The starting design is a nanobody (VHH) modelled against a DUF1844 domain-containing protein from Planctomycetota. Every binding outcome here, like every structure, comes from prediction rather than experiment. Residues are numbered sequentially along each chain, not by an antibody scheme.

Target sequence: MPATIQAPLDMVESIAAMRLPPKADGYLQNLMDRNNEGDLTEQEREELEALVEISETIALLRSQALDLLGRRP

Starting nanobody: QVQLAESGGGLVQAGGSLRLSCAASGRISDFNALGWFRQAPGKERDFVAGINVKTSSTYYADSVKGRFTITRDNYKNTLYLQMDSLKPEDTAVYYCKGSKIDYSAKIVTVVWGQGTLVTVSS

Predicted structure:
């Protein structure tokens, strides 16, 4: 069968605008800055890794939505 | 409902060239975006190249820039992917994709072809 999928435009646009929430983004920036200075606990290093993975997942989803809208992915 | 069908895949030696075609059952000018994706065995489907239909702007994955060229022919309702300087890592099933935005209905419709296999041997 041909693969045809429909999605609400508003949903695709929302995904295309998706960003890490401001508080999480601020914490990520703080962790990255302190990592550059060698100033993280082991728990904070684990948190940094998790936030980077989440940030990368959001970026991928955003890129896929932009492609559907005909915008630069 | 417009359908997309890929053709032109095959076996080719490294350094060789191949041109893929994606025939649409309707007007490709009615899409907002057209593109090519590929899926290697055991991997996720990855973006290769795309066209914004309105602006004719083209985009390429870094791994294919300078080697692949996406084009279209609105009279034949066909999207093409010219693949030059092929490498074994280009081996994959290649899929054509189109997306249409209906602003009135507020719906995005995504259409995928069924895929064509490209095998690049060393």
């Amino acid at each position: 069968m041909p693969a045809t999928i429909q999605a609400p435009l508003d949903m695709v646009e929302s995904i295309a605008a998706m960003r890490l929430p401001p508080k999480a983004d601020g914490y990520l920036q703080n962790l990255m800055d302190r990592n550059n200075e060698g100033d993280l606990t082991e728990q904070e290093r684990e948190e940094l890794e998790a936030l980077v993975e989440i940030s990368e997942t959001i970026a991928l989803l955003r890129s896929q939505a932009l492609d559907l809208l005909g915008r630069r992915p | 409902q417009v359908q997309l069908a890929e053709s032109g895949g095959g076996l080719v030696q490294a350094g060789g060239s191949l041109r893929l075609s994606c025939a649409a059952s309707g007007r490709i000018s009615d899409f907002n975006a057209l593109g090519w994706f590929r899926q290697a065995p055991g991997k996720e489907r990855d973006f290769v190249a795309g066209i914004n239909v309105k602006t004719s702007s083209t985009y390429y994955a870094d791994s294919v820039k300078g080697r692949f060229t996406i084009t279209r022919d609105n009279y034949k309702n066909t999207l093409y992917l010219q693949m030059d300087s092929l490498k074994p890592e280009d081996t994959a099933v290649y899929y054509c994709k189109g997306s249409k935005i209906d602003y009135s209905a507020k719906i995005v419709t995504v259409v995928w072809g069924q895929g064509t296999l490209v095998t690049v041997s060393s």

The nanobody's CDR3 runs alongside a strand near the target's N-terminus. Binder residues Lys106, Val108, Val110 and framework Trp112 form backbone hydrogen bonds with target Leu9, Ala7, Ile5 and Ala3, respectively. Binder Ile101, Tyr103, Val108 and Val110 cover a hydrophobic patch made of target Leu9, Val12, Leu68 and Leu69. Binder Lys97 forms a salt bridge with target Asp67, while CDR2 and framework Phe47 meet the target's C-terminal loop, Gly70 to Pro73.

The first variant, S57A in CDR2, leaves predicted binding about the same. Neither serine nor alanine holds a steady contact with the target, so the hydroxyl appears dispensable. Binder Arg45 newly touches target Met1, with no evident benefit, and the starting design remains the parent sequence.

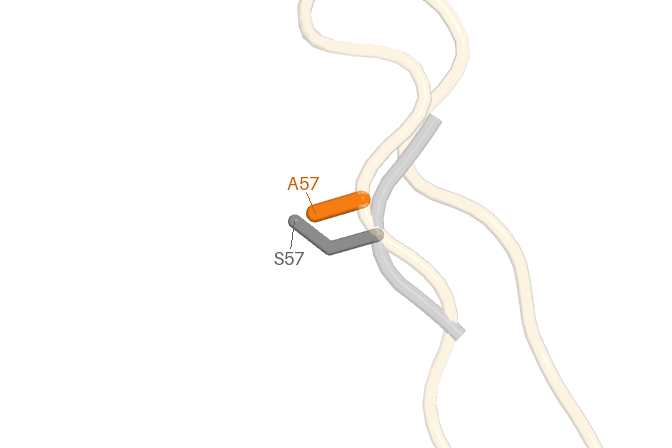
S57A, with no target residue close enough to draw; close-ups show the old side chain in gray, the new one in orange and target residues in blue. The close-ups each come from a single predicted structure, whose polar contacts are dashed; only those that persist from model to model count as bonds in the text.

Y59H, also in CDR2, makes little difference to predicted binding and is not kept. The tyrosine lies against target Arg72 and Pro73. Histidine stays against Arg72 and hydrogen-bonds to the backbone of both, so polar contacts may offset the smaller ring.

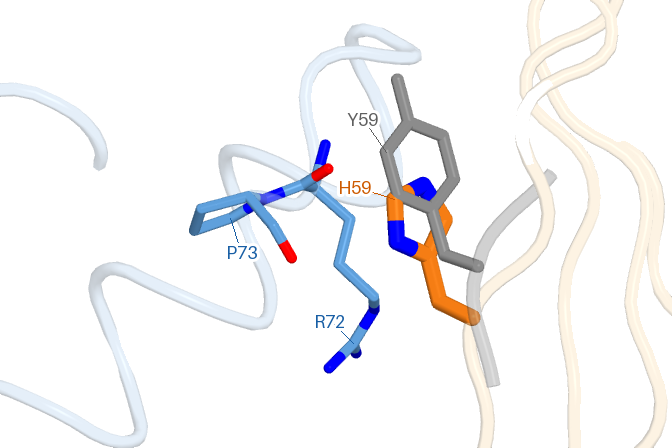
Y59H beside target Arg72 and Pro73.

With S104G, predicted binding is essentially unchanged. This CDR3 position has no lasting target contact as serine or glycine, and the parent sequence stays as it is.

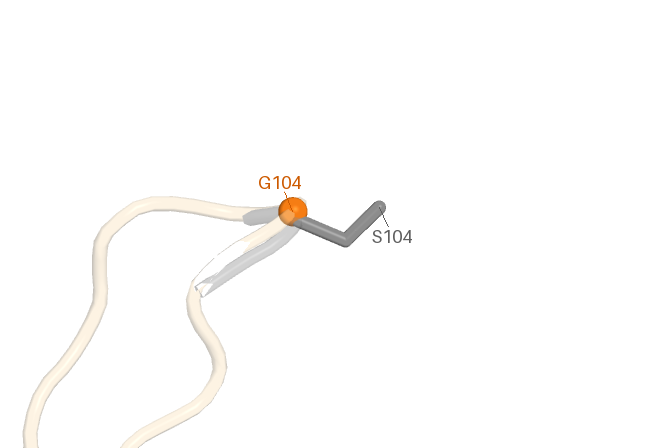
S104G, with no target residue near enough to be shown.

T109Y is predicted neither to strengthen nor to weaken binding appreciably. The CDR3 threonine touches and hydrogen-bonds to target Gln6. Tyrosine gives up that bond but spreads across Thr4 and Gln6, and binder Tyr59 gains a bond to target Asp67. The exchange seems even, and threonine stays.

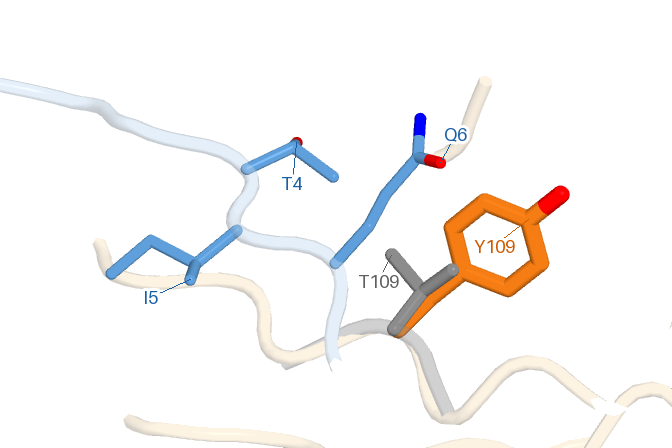
T109Y with target Thr4, Ile5 and Gln6.

The triple mutation N52A/S56G/S57V is predicted to strengthen binding and becomes the parent sequence. Binder Asn52 hydrogen-bonds to the backbone of target Gly70, whereas alanine simply rests against that residue. Positions 56 and 57 make no steady target contact before or after, and binder Tyr59 gains a bond to the target's Arg72 backbone. CDR2 may sit more comfortably against the loop, but no single mutation can be credited.

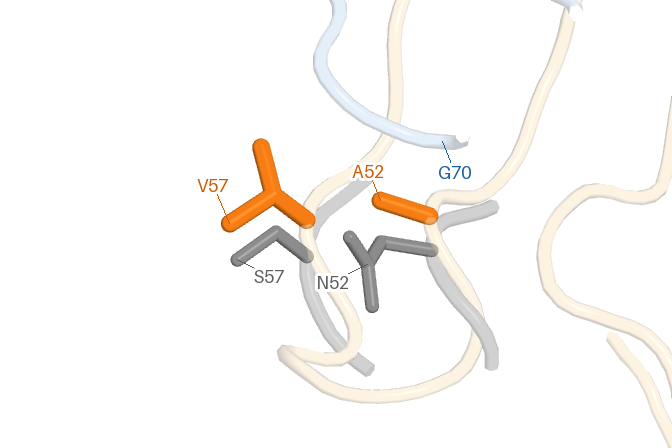
N52A and S57V near target Gly70.

I101W is predicted to weaken binding sharply, and Ile101 is retained. The CDR3 isoleucine nestles against target Leu9 and Leu69, while the tryptophan variant cannot be placed reliably on the target. The indole is probably too bulky for the space between these leucines.

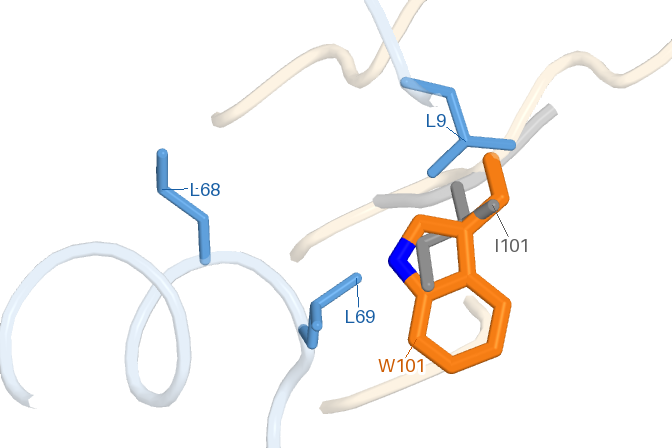
I101W with target Leu9, Leu68 and Leu69.

V108S brings a large drop in predicted binding and is discarded. Binder Val108 pairs its backbone with target Ala7 and sets its side chain against Leu9 and Val12. With serine, no dependable binding mode emerges. A small polar residue likely covers the hydrophobic patch poorly, and serine also favors a strand less than valine does.

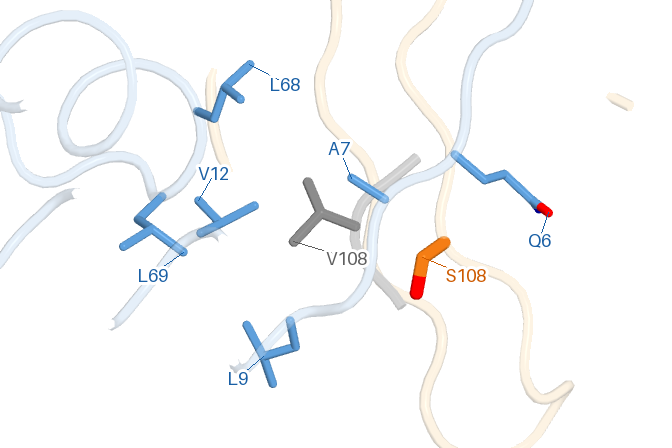
V108S laid onto the earlier design's pose, with target Ala7, Leu9, Val12, Leu68 and Leu69.

For S99G, the prediction is much weaker binding, so serine stays. In CDR3, Ser99 touches target Leu68 and hydrogen-bonds to its backbone; the glycine variant yields no trustworthy complex. Removing the side chain may cost an anchor at the end of the target helix and also loosen CDR3.

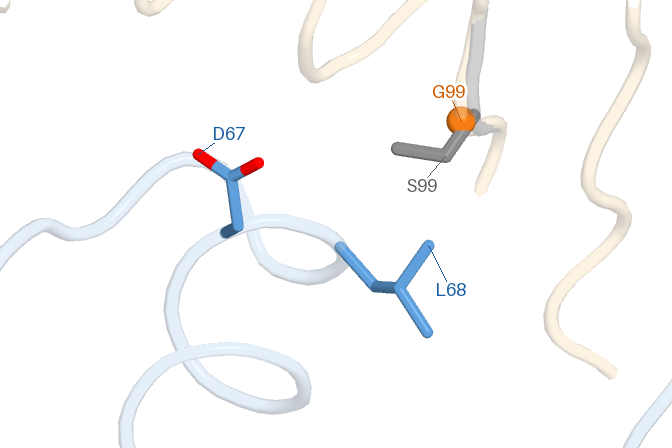
S99G beside target Asp67 and Leu68.

A33V, in CDR1, is predicted to weaken binding and is dropped. Alanine only grazes target Asp67 and Gly70. Valine presses against Gly70, and binder Tyr59 loses its bond to the Arg72 backbone. The added bulk may hold the target's loop away.

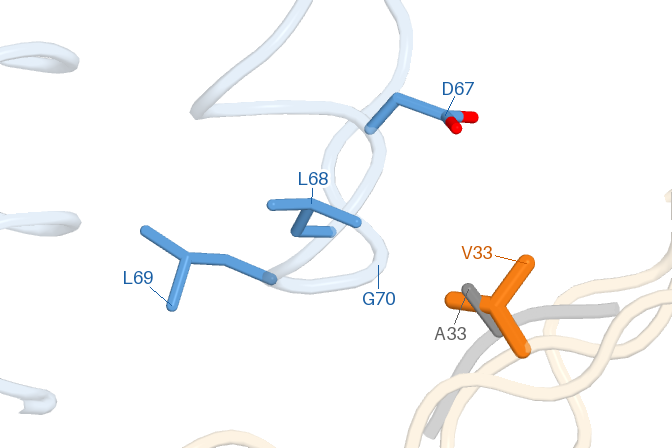
A33V with target Asp67, Leu68, Leu69 and Gly70.

At the same position, A33G is predicted to strengthen binding and joins the parent sequence. Glycine, like alanine, hardly reaches target Asp67 and Gly70, but binder Tyr59 switches its hydrogen bond from the target's Arg72 backbone to Asp67. Since valine loses that Arg72 bond too, its loss cannot separate the two outcomes. Size fits better: the smaller the residue, the more room the target presumably has to settle.

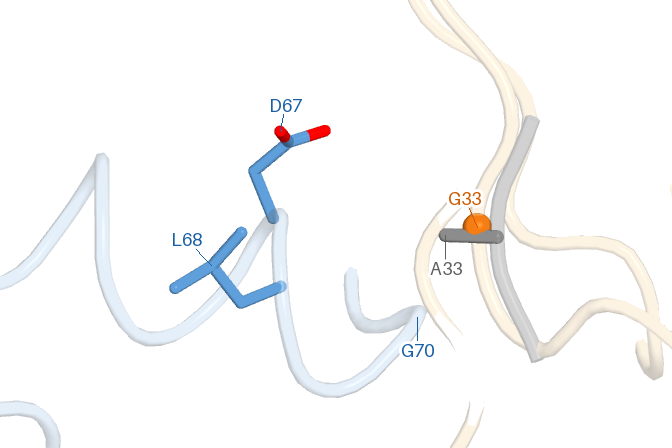
A33G with target Asp67, Leu68 and Gly70.

Predicted binding strengthens with I101V, which is carried forward. Valine keeps the contacts with target Leu9 and Leu69 using one carbon fewer. Elsewhere, binder Tyr103 gains a hydrogen bond to target Arg71, Phe47 meets Arg72 and Ala52 meets Gly70, although Tyr59 leaves Pro73. Together with the tryptophan result, this suggests a tight site where a compact hydrophobic residue lets its neighbors approach.

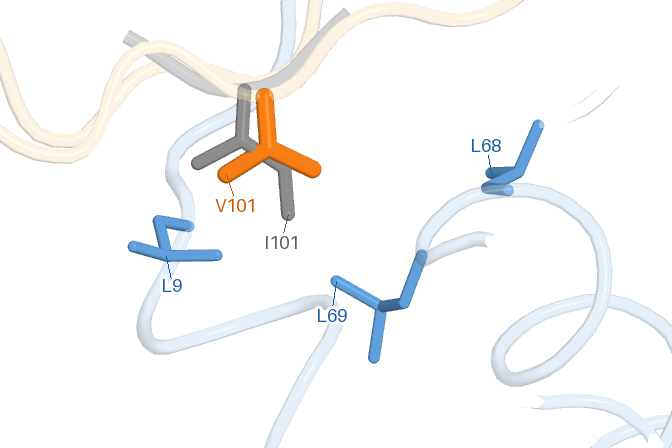
I101V against target Leu9, Leu68 and Leu69.

The Y103A variant is predicted to bind more weakly, and the parent sequence keeps its tyrosine. That CDR3 ring covers target Leu9 while the residue hydrogen-bonds to Arg71; alanine scarcely reaches Leu9 and makes no such bond. The binder's Phe47 and Ala52 contacts also lapse. Tyrosine seems useful because it spans the hydrophobic patch and the polar loop.

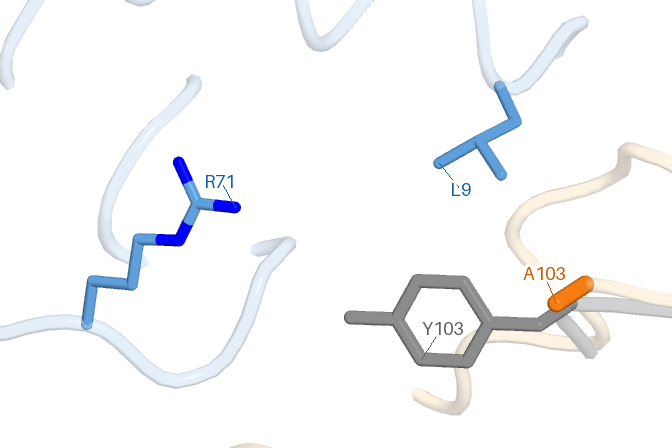
Y103A with target Leu9 and Arg71.

V108F is predicted to weaken binding severely and is set aside. In place of valine's fit against target Leu9 and Val12, there is no reliable arrangement to inspect. With serine also strongly disfavored, the position appears to need both hydrophobicity and modest size, perhaps because a large ring would push the paired strands apart.

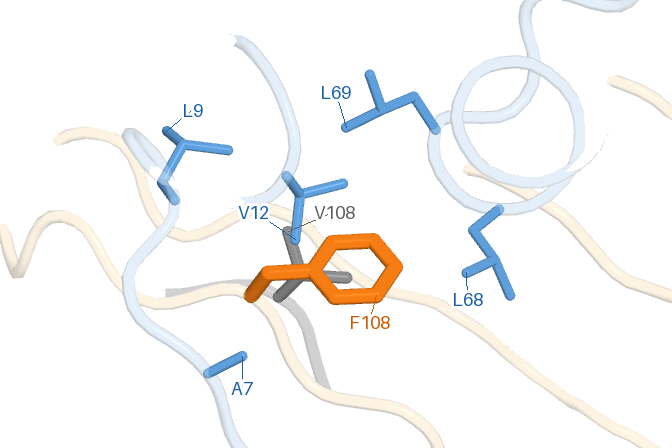
F108 from the V108F mutation among target Ala7, Leu9, Val12, Leu68 and Leu69.

I107N weakens predicted binding and is not adopted. The CDR3 isoleucine leans on target Gln6, and asparagine keeps that contact while adding a hydrogen bond. However, binder Phe47, Ala52 and Tyr103 lose their links to target Arg72, Gly70 and Arg71, even as Val57 and Tyr59 pick up others. The local contacts do not explain the decline, though isoleucine's preference for strands might.

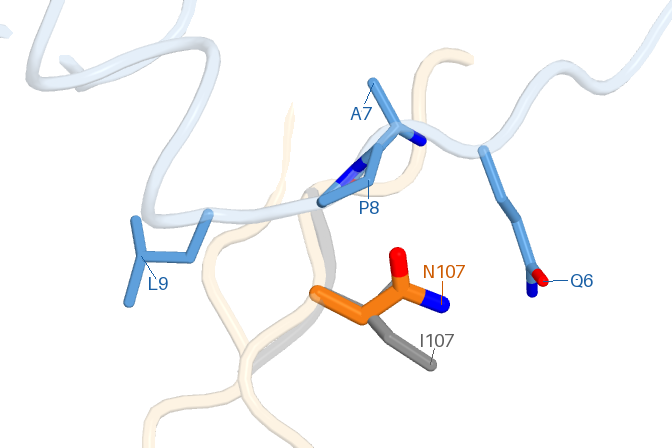
I107N alongside target Gln6, Ala7, Pro8 and Leu9.

Together, N32K/Y59H/I107L are predicted to weaken binding, leaving the parent sequence unchanged. Lysine at CDR1 position 32 reaches target Leu69, which asparagine only skims. Histidine at 59 hydrogen-bonds to Arg72 but loses tyrosine's hold on Asp67, and leucine at 107 makes only glancing contact with Gln6. The salt bridge from binder Lys97 to Asp67 and the bond from Tyr103 to Arg71 also disappear. Releasing Asp67 is a plausible cost, but blame cannot be assigned, and Y59H alone was neutral in the starting design.

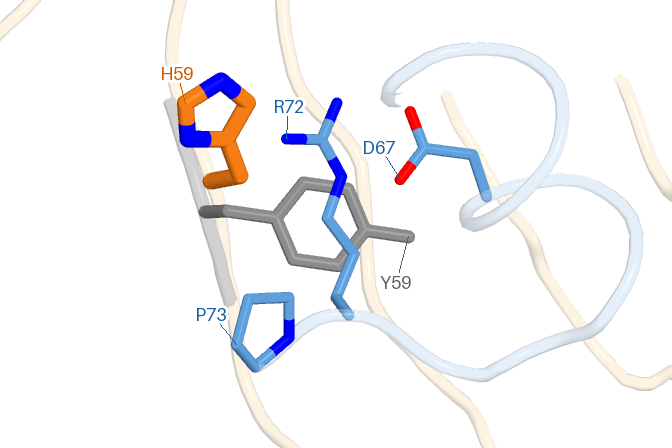
Y59H with target Asp67, Arg72 and Pro73.

N32S/T109L/V111H is predicted to weaken binding and is not retained. Serine at 32 stays as peripheral as asparagine. Leucine at 109 touches target Gln6 without threonine's hydrogen bond, while histidine at 111 contacts and bonds to Thr4, which valine merely brushes. Binder Phe47 and Tyr103 lose their contacts with target Arg72 and Arg71. The cause is unresolved, particularly since T109Y shed the Gln6 bond without a predicted penalty.

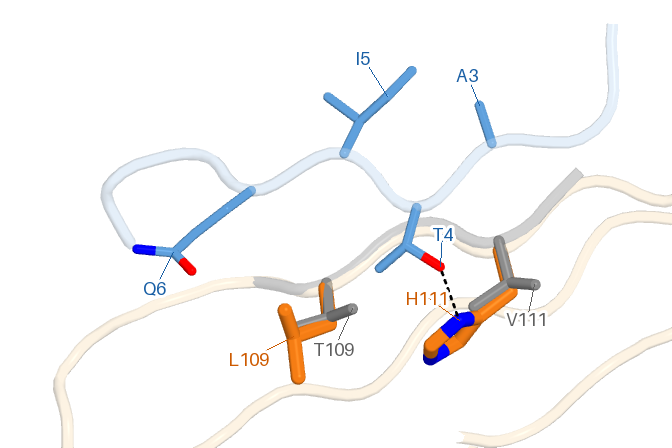
T109L and V111H along target Ala3, Thr4, Ile5 and Gln6.

The best design overall carries A33G/N52A/S56G/S57V/I101V. It is predicted to bind far more strongly than the starting nanobody, with moderate confidence in the modelled interface.

Final nanobody: QVQLAESGGGLVQAGGSLRLSCAASGRISDFNGLGWFRQAPGKERDFVAGIAVKTGVTYYADSVKGRFTITRDNYKNTLYLQMDSLKPEDTAVYYCKGSKVDYSAKIVTVVWGQGTLVTVSS

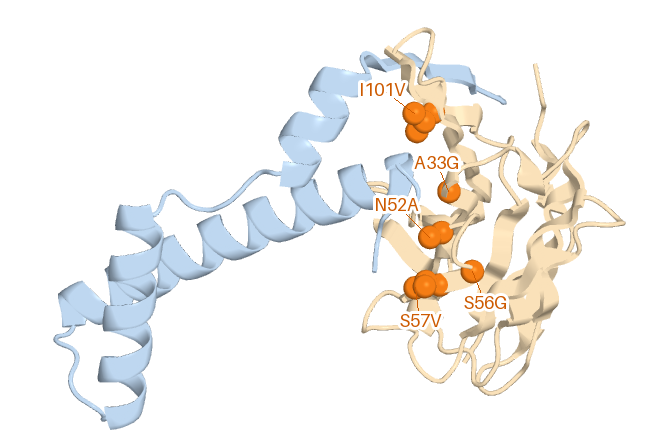
The final complex, with the target in pale blue, the binder in pale orange and side chains that differ from the start as orange spheres.

For this target, the predictions favor a binder that pairs its backbone with the N-terminal strand through positions 106, 108, 110 and 112, and covers the leucine-rich patch with compact hydrophobic side chains. Valine suits binder positions 101 and 108, with Val110 beside target Leu68. The favored design keeps Ser99 bonded to the target's Leu68 backbone, Tyr103 spanning Leu9 and Arg71, Ile107 against Gln6, and Lys97 and Tyr59 holding Asp67. Near target Gly70, it has glycine at binder position 33 and alanine at 52, the latter tested only with other CDR2 mutations. Positions 57, 104 and 109 tolerate the single changes tried. The predictions argue most strongly against large aromatics at 101 or 108, serine at 108 and glycine at 99. They also disfavor added bulk at 33, trimming Tyr103 and asparagine at 107, where an extra hydrogen bond does not bring stronger predicted binding.